Editing a minibinder against NADH dehydrogenase assembly factor 3

The target was NADH dehydrogenase [ubiquinone] 1 alpha subcomplex assembly factor 3 from Hyphomicrobiales, or possibly one domain of it.

Target sequence: MAERPSTPFLPRQVPVGGYSERFFHFAGMSHDGSLLALPSGMSAWPVESFSALTTSDLAPVIAEARAFDLLILGTGRDPAHLPERMKVALRNAGIRFELMPTPAAASTYNILLGEGRPVAAALIAF

Starting binder, 64 residues: SEERQGLKLLRRILEEMRRGEYTRKQDVNFIRNAKEMARRMKDPRARRELLEVIREMEAALRRM

Predicted structure:
Amino acid sequence: MAERPSTPFLPRQVPVGGYSERFFHFAGMSHDGSLLALPSGMSAWPVESFSALTTSDLAPVIAEARAFDLLILGTGRDPAHLPERMKVALRNAGIRFELMPTPAAASTYNILLGEGRPVAAALIAF
Amino acid sequence: SEERQGLKLLRRILEEMRRGEYTRKQDVNFIRNAKEMARRMKDPRARRELLEVIREMEAALRRM
Repeated sequence: MAERPSTPFLPRQVPVGGYSERFFHFAGMSHDGSLLALPSGMSAWPVESFSALTTSDLAPVIAEARAFDLLILGTGRDPAHLPERMKVALRNAGIRFELMPTPAAASTYNILLGEGRPVAAALIAF
Repeated sequence: SEERQGLKLLRRILEEMRRGEYTRKQDVNFIRNAKEMARRMKDPRARRELLEVIREMEAALRRM
């Protein structure tokens, strides 16, 4: 079963301007919940928490693997480890990735985006 | 400001909509998100400008 990503809020990646009270703020918009910032745009990521993350939740990211060379995965409030099965899925797709708490992940994504790097972010809200 | 950056981006999206660069589903979604942004906007002048962009987006959608 393949789940398609949500229709993007915007058709382009933009910096994440802020994160407060479970909301991501970007381009004058606010989103309640986890966020995907993929080359195809900014979209909702229906993942409630890092502990609820499944391999199938990575499918939208993997679908765009050819369009970026680094994934910044925001783990929520605290650092976390990605299960080996998910690491294998990302590696098999040719995706390099870095895990860090969501506020740091958003900041790192913004820096890389501003440098023109082909980057993706998958940010767990907390 | 982030609101001004968002408004600038939505003007670009409007031009792309007029050129037919998106699907109808995407166009509808952009309009919905722009309306949500307008509802939250604090600057009255920026809100007025955004409402005009939204009206133009709706007009572009009707021509498809």

All structures and changes in binding described here were computed, and none was measured in a lab.

The first step made the binder edits R12E, K25E and F30W. Binder R12 sat near the target's own R12, K25 grazed target T7, and F30 lay against target F9, L10 and P11. The predicted effect was positive, and this became the baseline, the design on which further edits were made. E12 formed a salt bridge with target R12, W30 added target P8, and E25 had no steady partner. Binder E2 also gained contacts with target H25, F26 and G28. Turning repulsion into attraction plausibly helped, though the larger ring may have contributed.

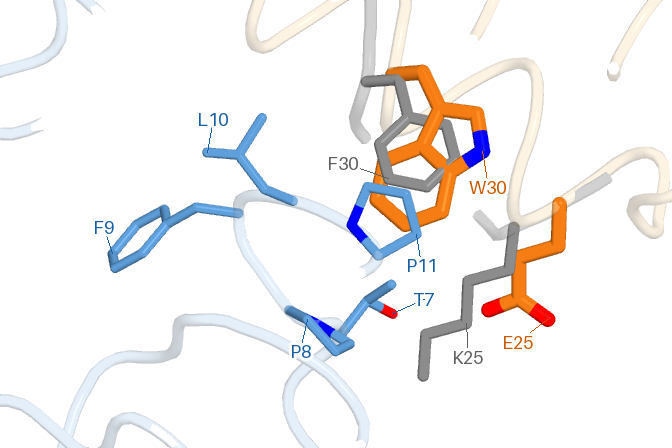
F30W and K25E with target T7 to P11, showing old side chains in gray, new ones in orange and target residues in blue. Throughout, dashed lines are the polar contacts of just the one model drawn; only those that persist from model to model count as bonds in the text.

Step two tried N33S and M37I on the second helix. N33 hydrogen-bonded to the target F9 backbone and touched target F9 and M29, while M37 met target G28 and M29. A predicted gain put both edits into the baseline. S33 kept the hydrogen bond, I37 kept both neighbors, and binder R40 now bonded to the target G28 backbone, while E2 traded its bond there for one to target A27. Shorter side chains may have let the helix settle closer.

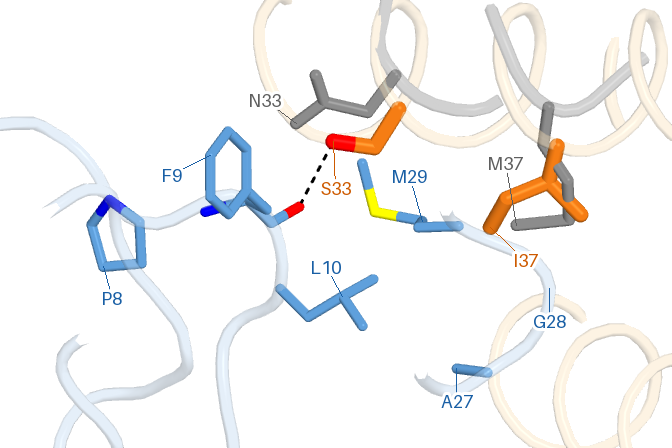
N33S and M37I with target P8 to L10 and A27 to M29.

Next came L9A, E12K and I37V. L9 rested against target L10 and R12, E12 paired with that arginine, and I37 contacted target G28 and M29. The predicted loss was large, so the baseline stayed. The variant could not be placed reliably on the target. Restoring a like charge while trimming two hydrophobic side chains is a plausible cause.

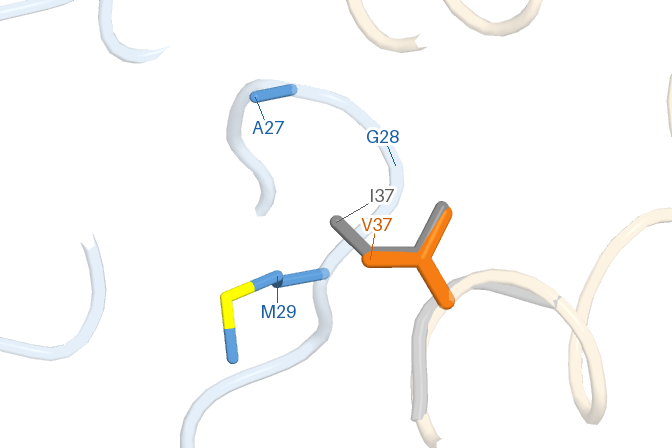
I37V laid onto the earlier design's pose, with target A27, G28 and M29.

Step four paired G6S with N29Q. G6 only brushed target A27, while N29 touched target T7 and bonded to the target P8 backbone. The pair was expected to help and was carried forward. S6 hydrogen-bonded to the target A27 backbone, and Q29 retained only target T7. Binder E36 gained target M29 and the S30 backbone, while E2 lost target F26 and G28. The new hydrogen bonds may have outweighed the lost ones.

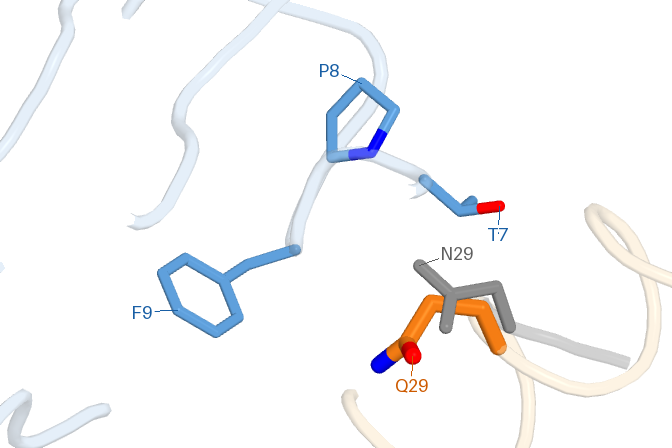
N29Q beside target T7, P8 and F9.

In step five the edits were S6R, E16M and E25Y. S6 held the target A27 backbone, E16 formed a salt bridge with target R12, and E25 skimmed target T7. The predicted effect was strongly negative, and none was kept. With no dependable pose to inspect, crowding by the new arginine and removal of an acidic partner are only candidate explanations.

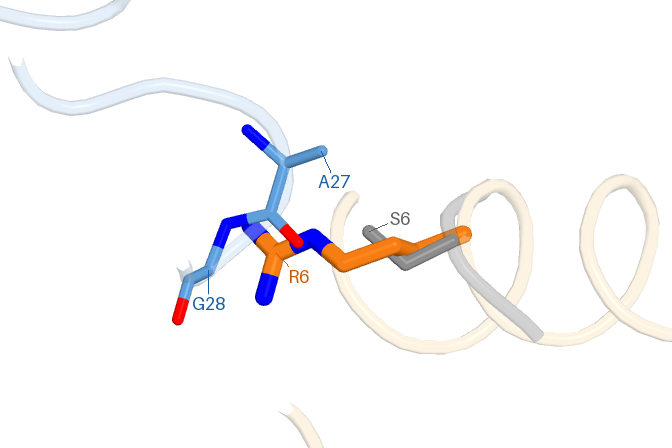
S6R laid onto the earlier design's pose, with target A27 and G28.

Step six shortened two glutamates through E2D and E16T. E2 lay against target A27 and bonded to its backbone, and E16 paired with target R12. This was expected to hurt badly and was discarded. No trustworthy bound arrangement emerged. Threonine cannot make a salt bridge, and aspartate may have lacked the reach of glutamate.

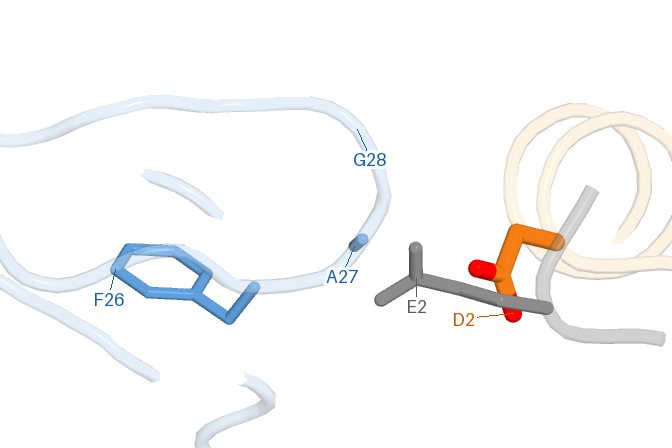
E2D with target F26, A27 and G28.

E12Q and W30L followed, replacing one partner of target R12 and the ring that spanned target T7 to P11. Predicted binding was essentially unchanged, and the baseline stood. Q12 only grazed the arginine, and L30 reached just target P11. The contacts do not explain why these losses cost so little.

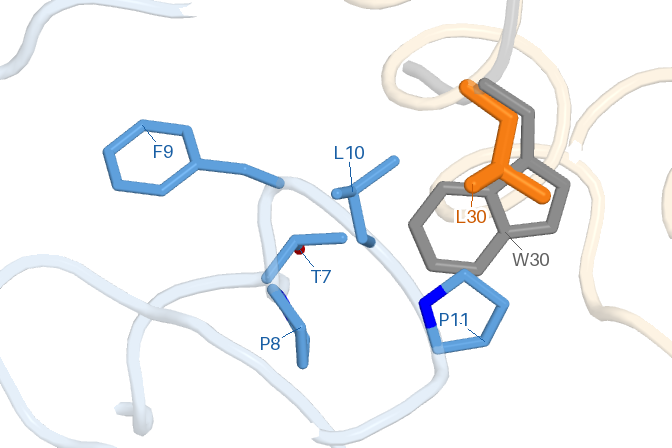
W30L against target T7 to P11.

Step eight combined D27S, W30Y and R40N. D27 had no lasting target contact, W30 covered target T7 to P11, and R40 bonded to the target G28 backbone. The result was a predicted gain, and all three entered the baseline. S27 remained free, Y30 covered target F9, L10 and P11, and N40 preserved the hydrogen bond. A shorter side chain might make that bond with less loss of flexibility, but the contacts single out no cause.

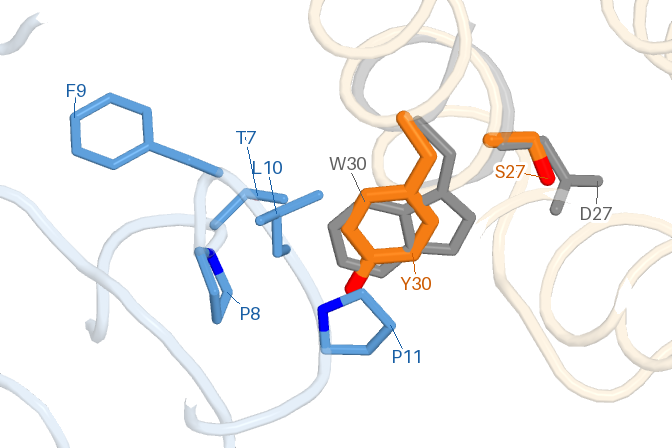
W30Y and D27S with target T7 to P11.

Step nine placed I13P and E16Q in the first helix, where I13 touched target P11 and E16 paired with target R12. A large predicted loss left the baseline in place. The binder adopted a different pose, with P13 against target A104 and Q16 bonded to the target R77 backbone. Proline tends to break helices, which, together with the missing charge, probably disfavored the original site.

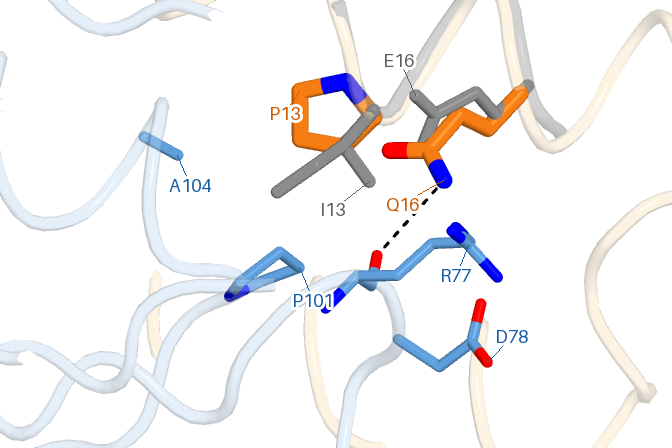
I13P and E16Q, with the old binder laid onto the new pose beside target R77, D78, P101 and A104.

The tenth step made E2G, L9F and Y22R. E2 engaged target A27, L9 met target L10 and R12, and Y22, in the binder's loop, leaned on target P11. The set was dropped after a sharply negative predicted effect. G2 had no stable contact, binder F9 touched target L10 and V14, and R22 kept target P11 but sat near target R12. Charge repulsion and the lost hydrogen bond could both have mattered.

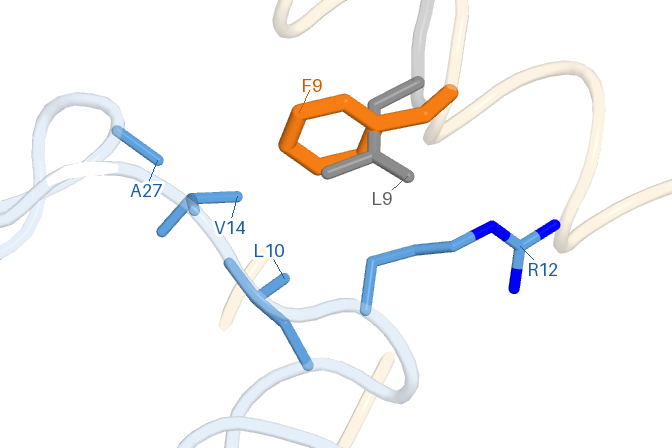
L9F among target L10, R12, V14 and A27.

Step eleven introduced S6H and I37Q, where S6 bonded to the target A27 backbone and I37 rested on target M29. These edits were expected to hurt severely and were not retained. The variant's placement was uncertain. Histidine may have been too bulky for the serine's spot, and glutamine too polar beside methionine.

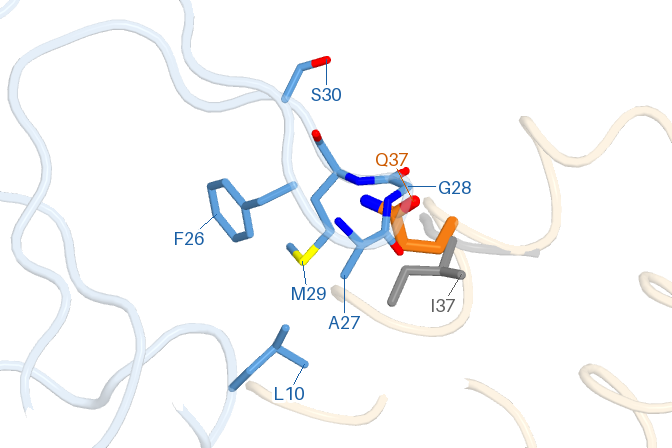
I37Q laid onto the earlier design's pose, with target L10 and F26 to S30.

Then came S6T, E12R and I37M, at residues that engaged target A27, R12 and M29, respectively. The predicted effect was negative, and the baseline held. T6 lost the hydrogen bond, binder R12 faced the target's arginine, and E2 let go of target A27. M37 reached target L10 and A27 as well as M29, but that apparently did not offset the repulsion and missing bonds.

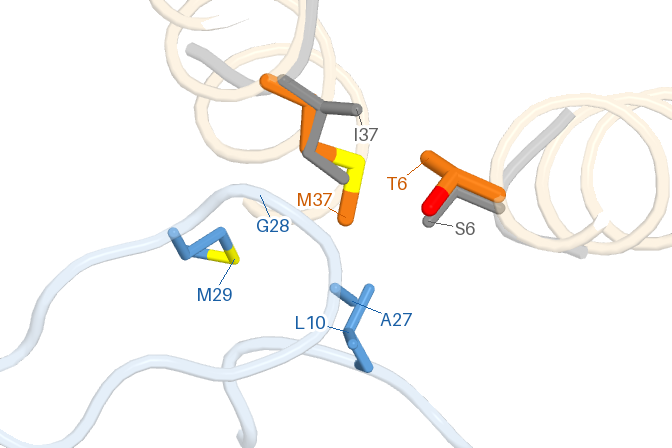
I37M and S6T with target L10, A27, G28 and M29.

Step thirteen tested L10M, Q26E and V28A. Binder L10 and V28 had no consistent target contact, while Q26 touched target T7. The predicted effect was neutral, and the edits were left out. M10 brushed target L10, E26 stayed against target T7, and A28 remained free, suggesting some tolerance at these peripheral positions.

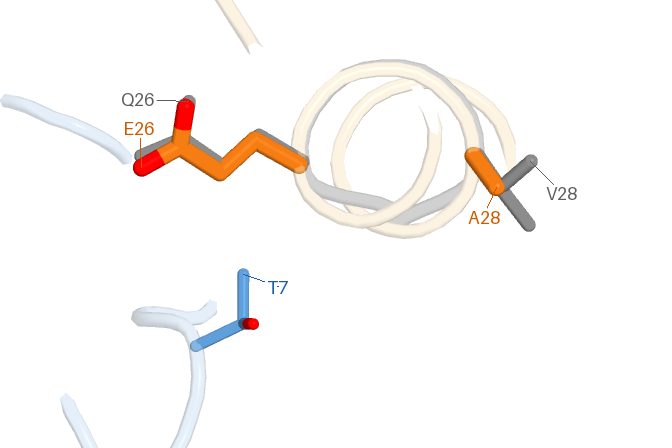
Q26E and V28A with target T7.

Step fourteen used L9F and Y30F. L9 contacted target L10 and R12, and Y30 lay over target F9, L10 and P11. A predicted loss ruled the pair out. Binder F9 added target V14 and A27, while F30 kept the tyrosine's neighbors, so the contacts give no clear reason. Extra bulk at position 9 may have fitted awkwardly, or the tyrosine hydroxyl may have mattered.

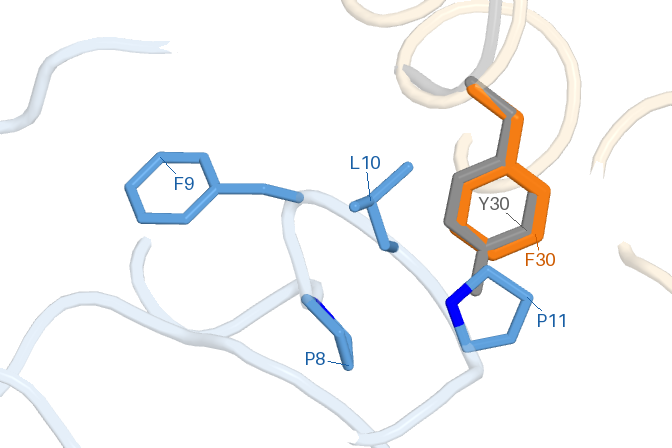
Y30F against target P8 to P11.

E16I and E25Q made up step fifteen. E16 formed its salt bridge with target R12, and in this baseline E25 hydrogen-bonded to target T7. The predicted loss was heavy, and neither was adopted. I16 had no regular partner and Q25 merely skimmed target T7. Binder Y22 lost target P11, although E2 gained target G28 and Y30 gained target T7. Losing the salt bridge was a likely contributor.

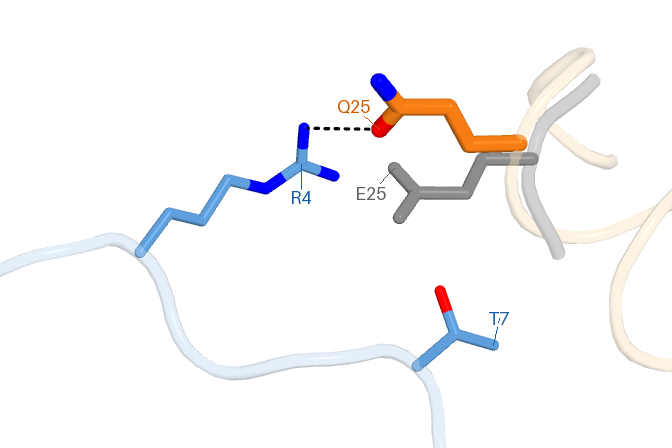
E25Q with target R4 and T7.

Step sixteen brought S33M and N40F. S33 bonded to the target F9 backbone and touched target M29, while N40 bonded to the target G28 backbone. Together they were expected to hurt greatly, so the baseline remained. M33 touched target F9 and M29, F40 found no steady contact, and binder E2 and E36 lost contacts too. Neither new side chain could replace those hydrogen bonds, which probably explains much of the loss.

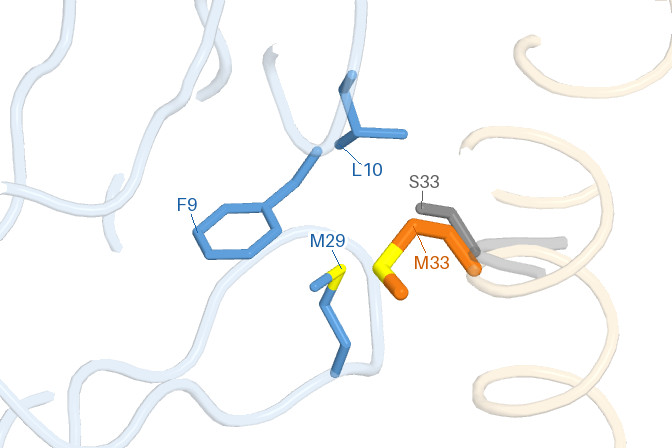
S33M beside target F9, L10 and M29.

For step seventeen the edits were Y30W and E36R. Y30 covered target F9 to P11, and E36 met target M29 and the S30 backbone. The predicted effect was negative, and both were set aside. W30 extended to target T7 and P8, and R36 kept the glutamate's contacts. The contacts leave this unexplained, though the charge reversal is one possibility.

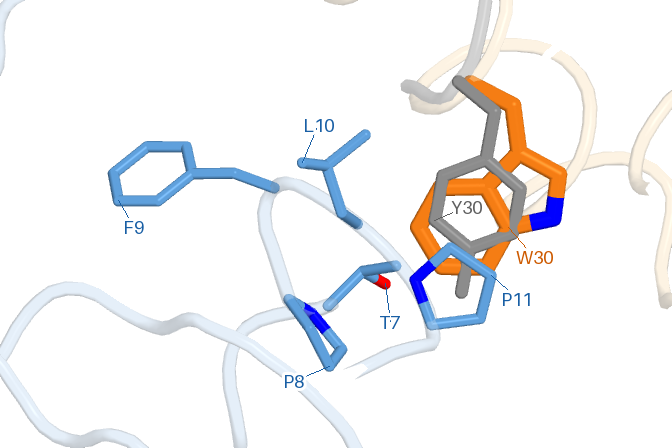
Y30W against target T7 to P11.

Step eighteen involved I13L, Q26N and I37T, at residues touching target P11, T7 and M29, respectively. A steep predicted loss kept them out of the baseline. L13 and N26 held their partners, but T37 left target M29 and bonded to the target A27 backbone, which binder E2 and S6 both released. Threonine may have disturbed that network while giving up a hydrophobic contact.

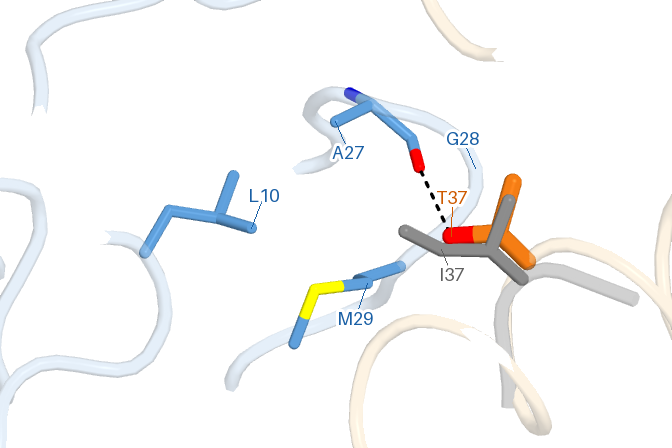
I37T with target L10, A27, G28 and M29.

Step nineteen applied E12Y and Y30R, where E12 paired with target R12 and Y30 covered target F9 to P11. The predicted effect was strongly negative. Y12 made no lasting contact, while R30 touched target P11 and bonded to the target P8 backbone. Lost charge pairing and ring contact may have contributed, but step seven tolerated similar losses, so the particular replacements probably mattered.

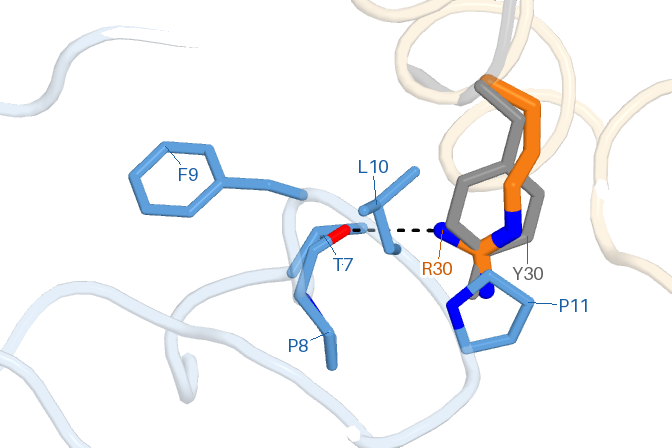
Y30R against target T7 to P11.

The best design overall was the baseline from step eight, a large predicted gain over the start. It carried G6S, R12E, K25E, D27S, N29Q, F30Y, N33S, M37I and R40N.

Final binder: SEERQSLKLLREILEEMRRGEYTREQSVQYIRSAKEIARNMKDPRARRELLEVIREMEAALRRM

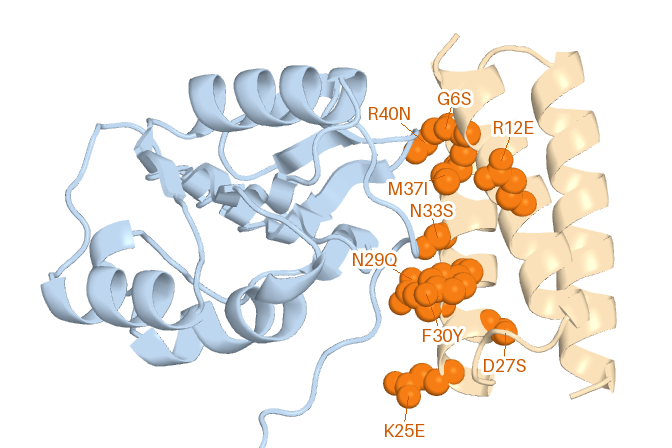
The final complex, with the target in pale blue, the binder in pale orange and side chains that differ from the start as orange spheres.

The predictions favored glutamates at binder positions 12 and 16, facing target R12. Every variant that replaced E16 suffered a large predicted loss, whereas glutamine at 12 was tolerated once. Over target F9 to P11 they favored a hydrophobic surface of binder L9, I13, Y22 and Y30, with the nonpolar I37 against target M29. The target's exposed backbone suited polar partners: binder E2 and S6 at target A27, S33 at target F9, E36 at target S30 and N40 at target G28. Binder E25, Q26 and Q29 formed a polar edge around target T7.

Because edits always came in groups, these preferences remain inferences. The predictions favored avoiding positive charge near target R12, proline in the first helix, side chains larger than serine at binder positions 6 and 33, a change of size at 9, and polar residues at 37. Simply touching more of the target was no guarantee of a predicted gain.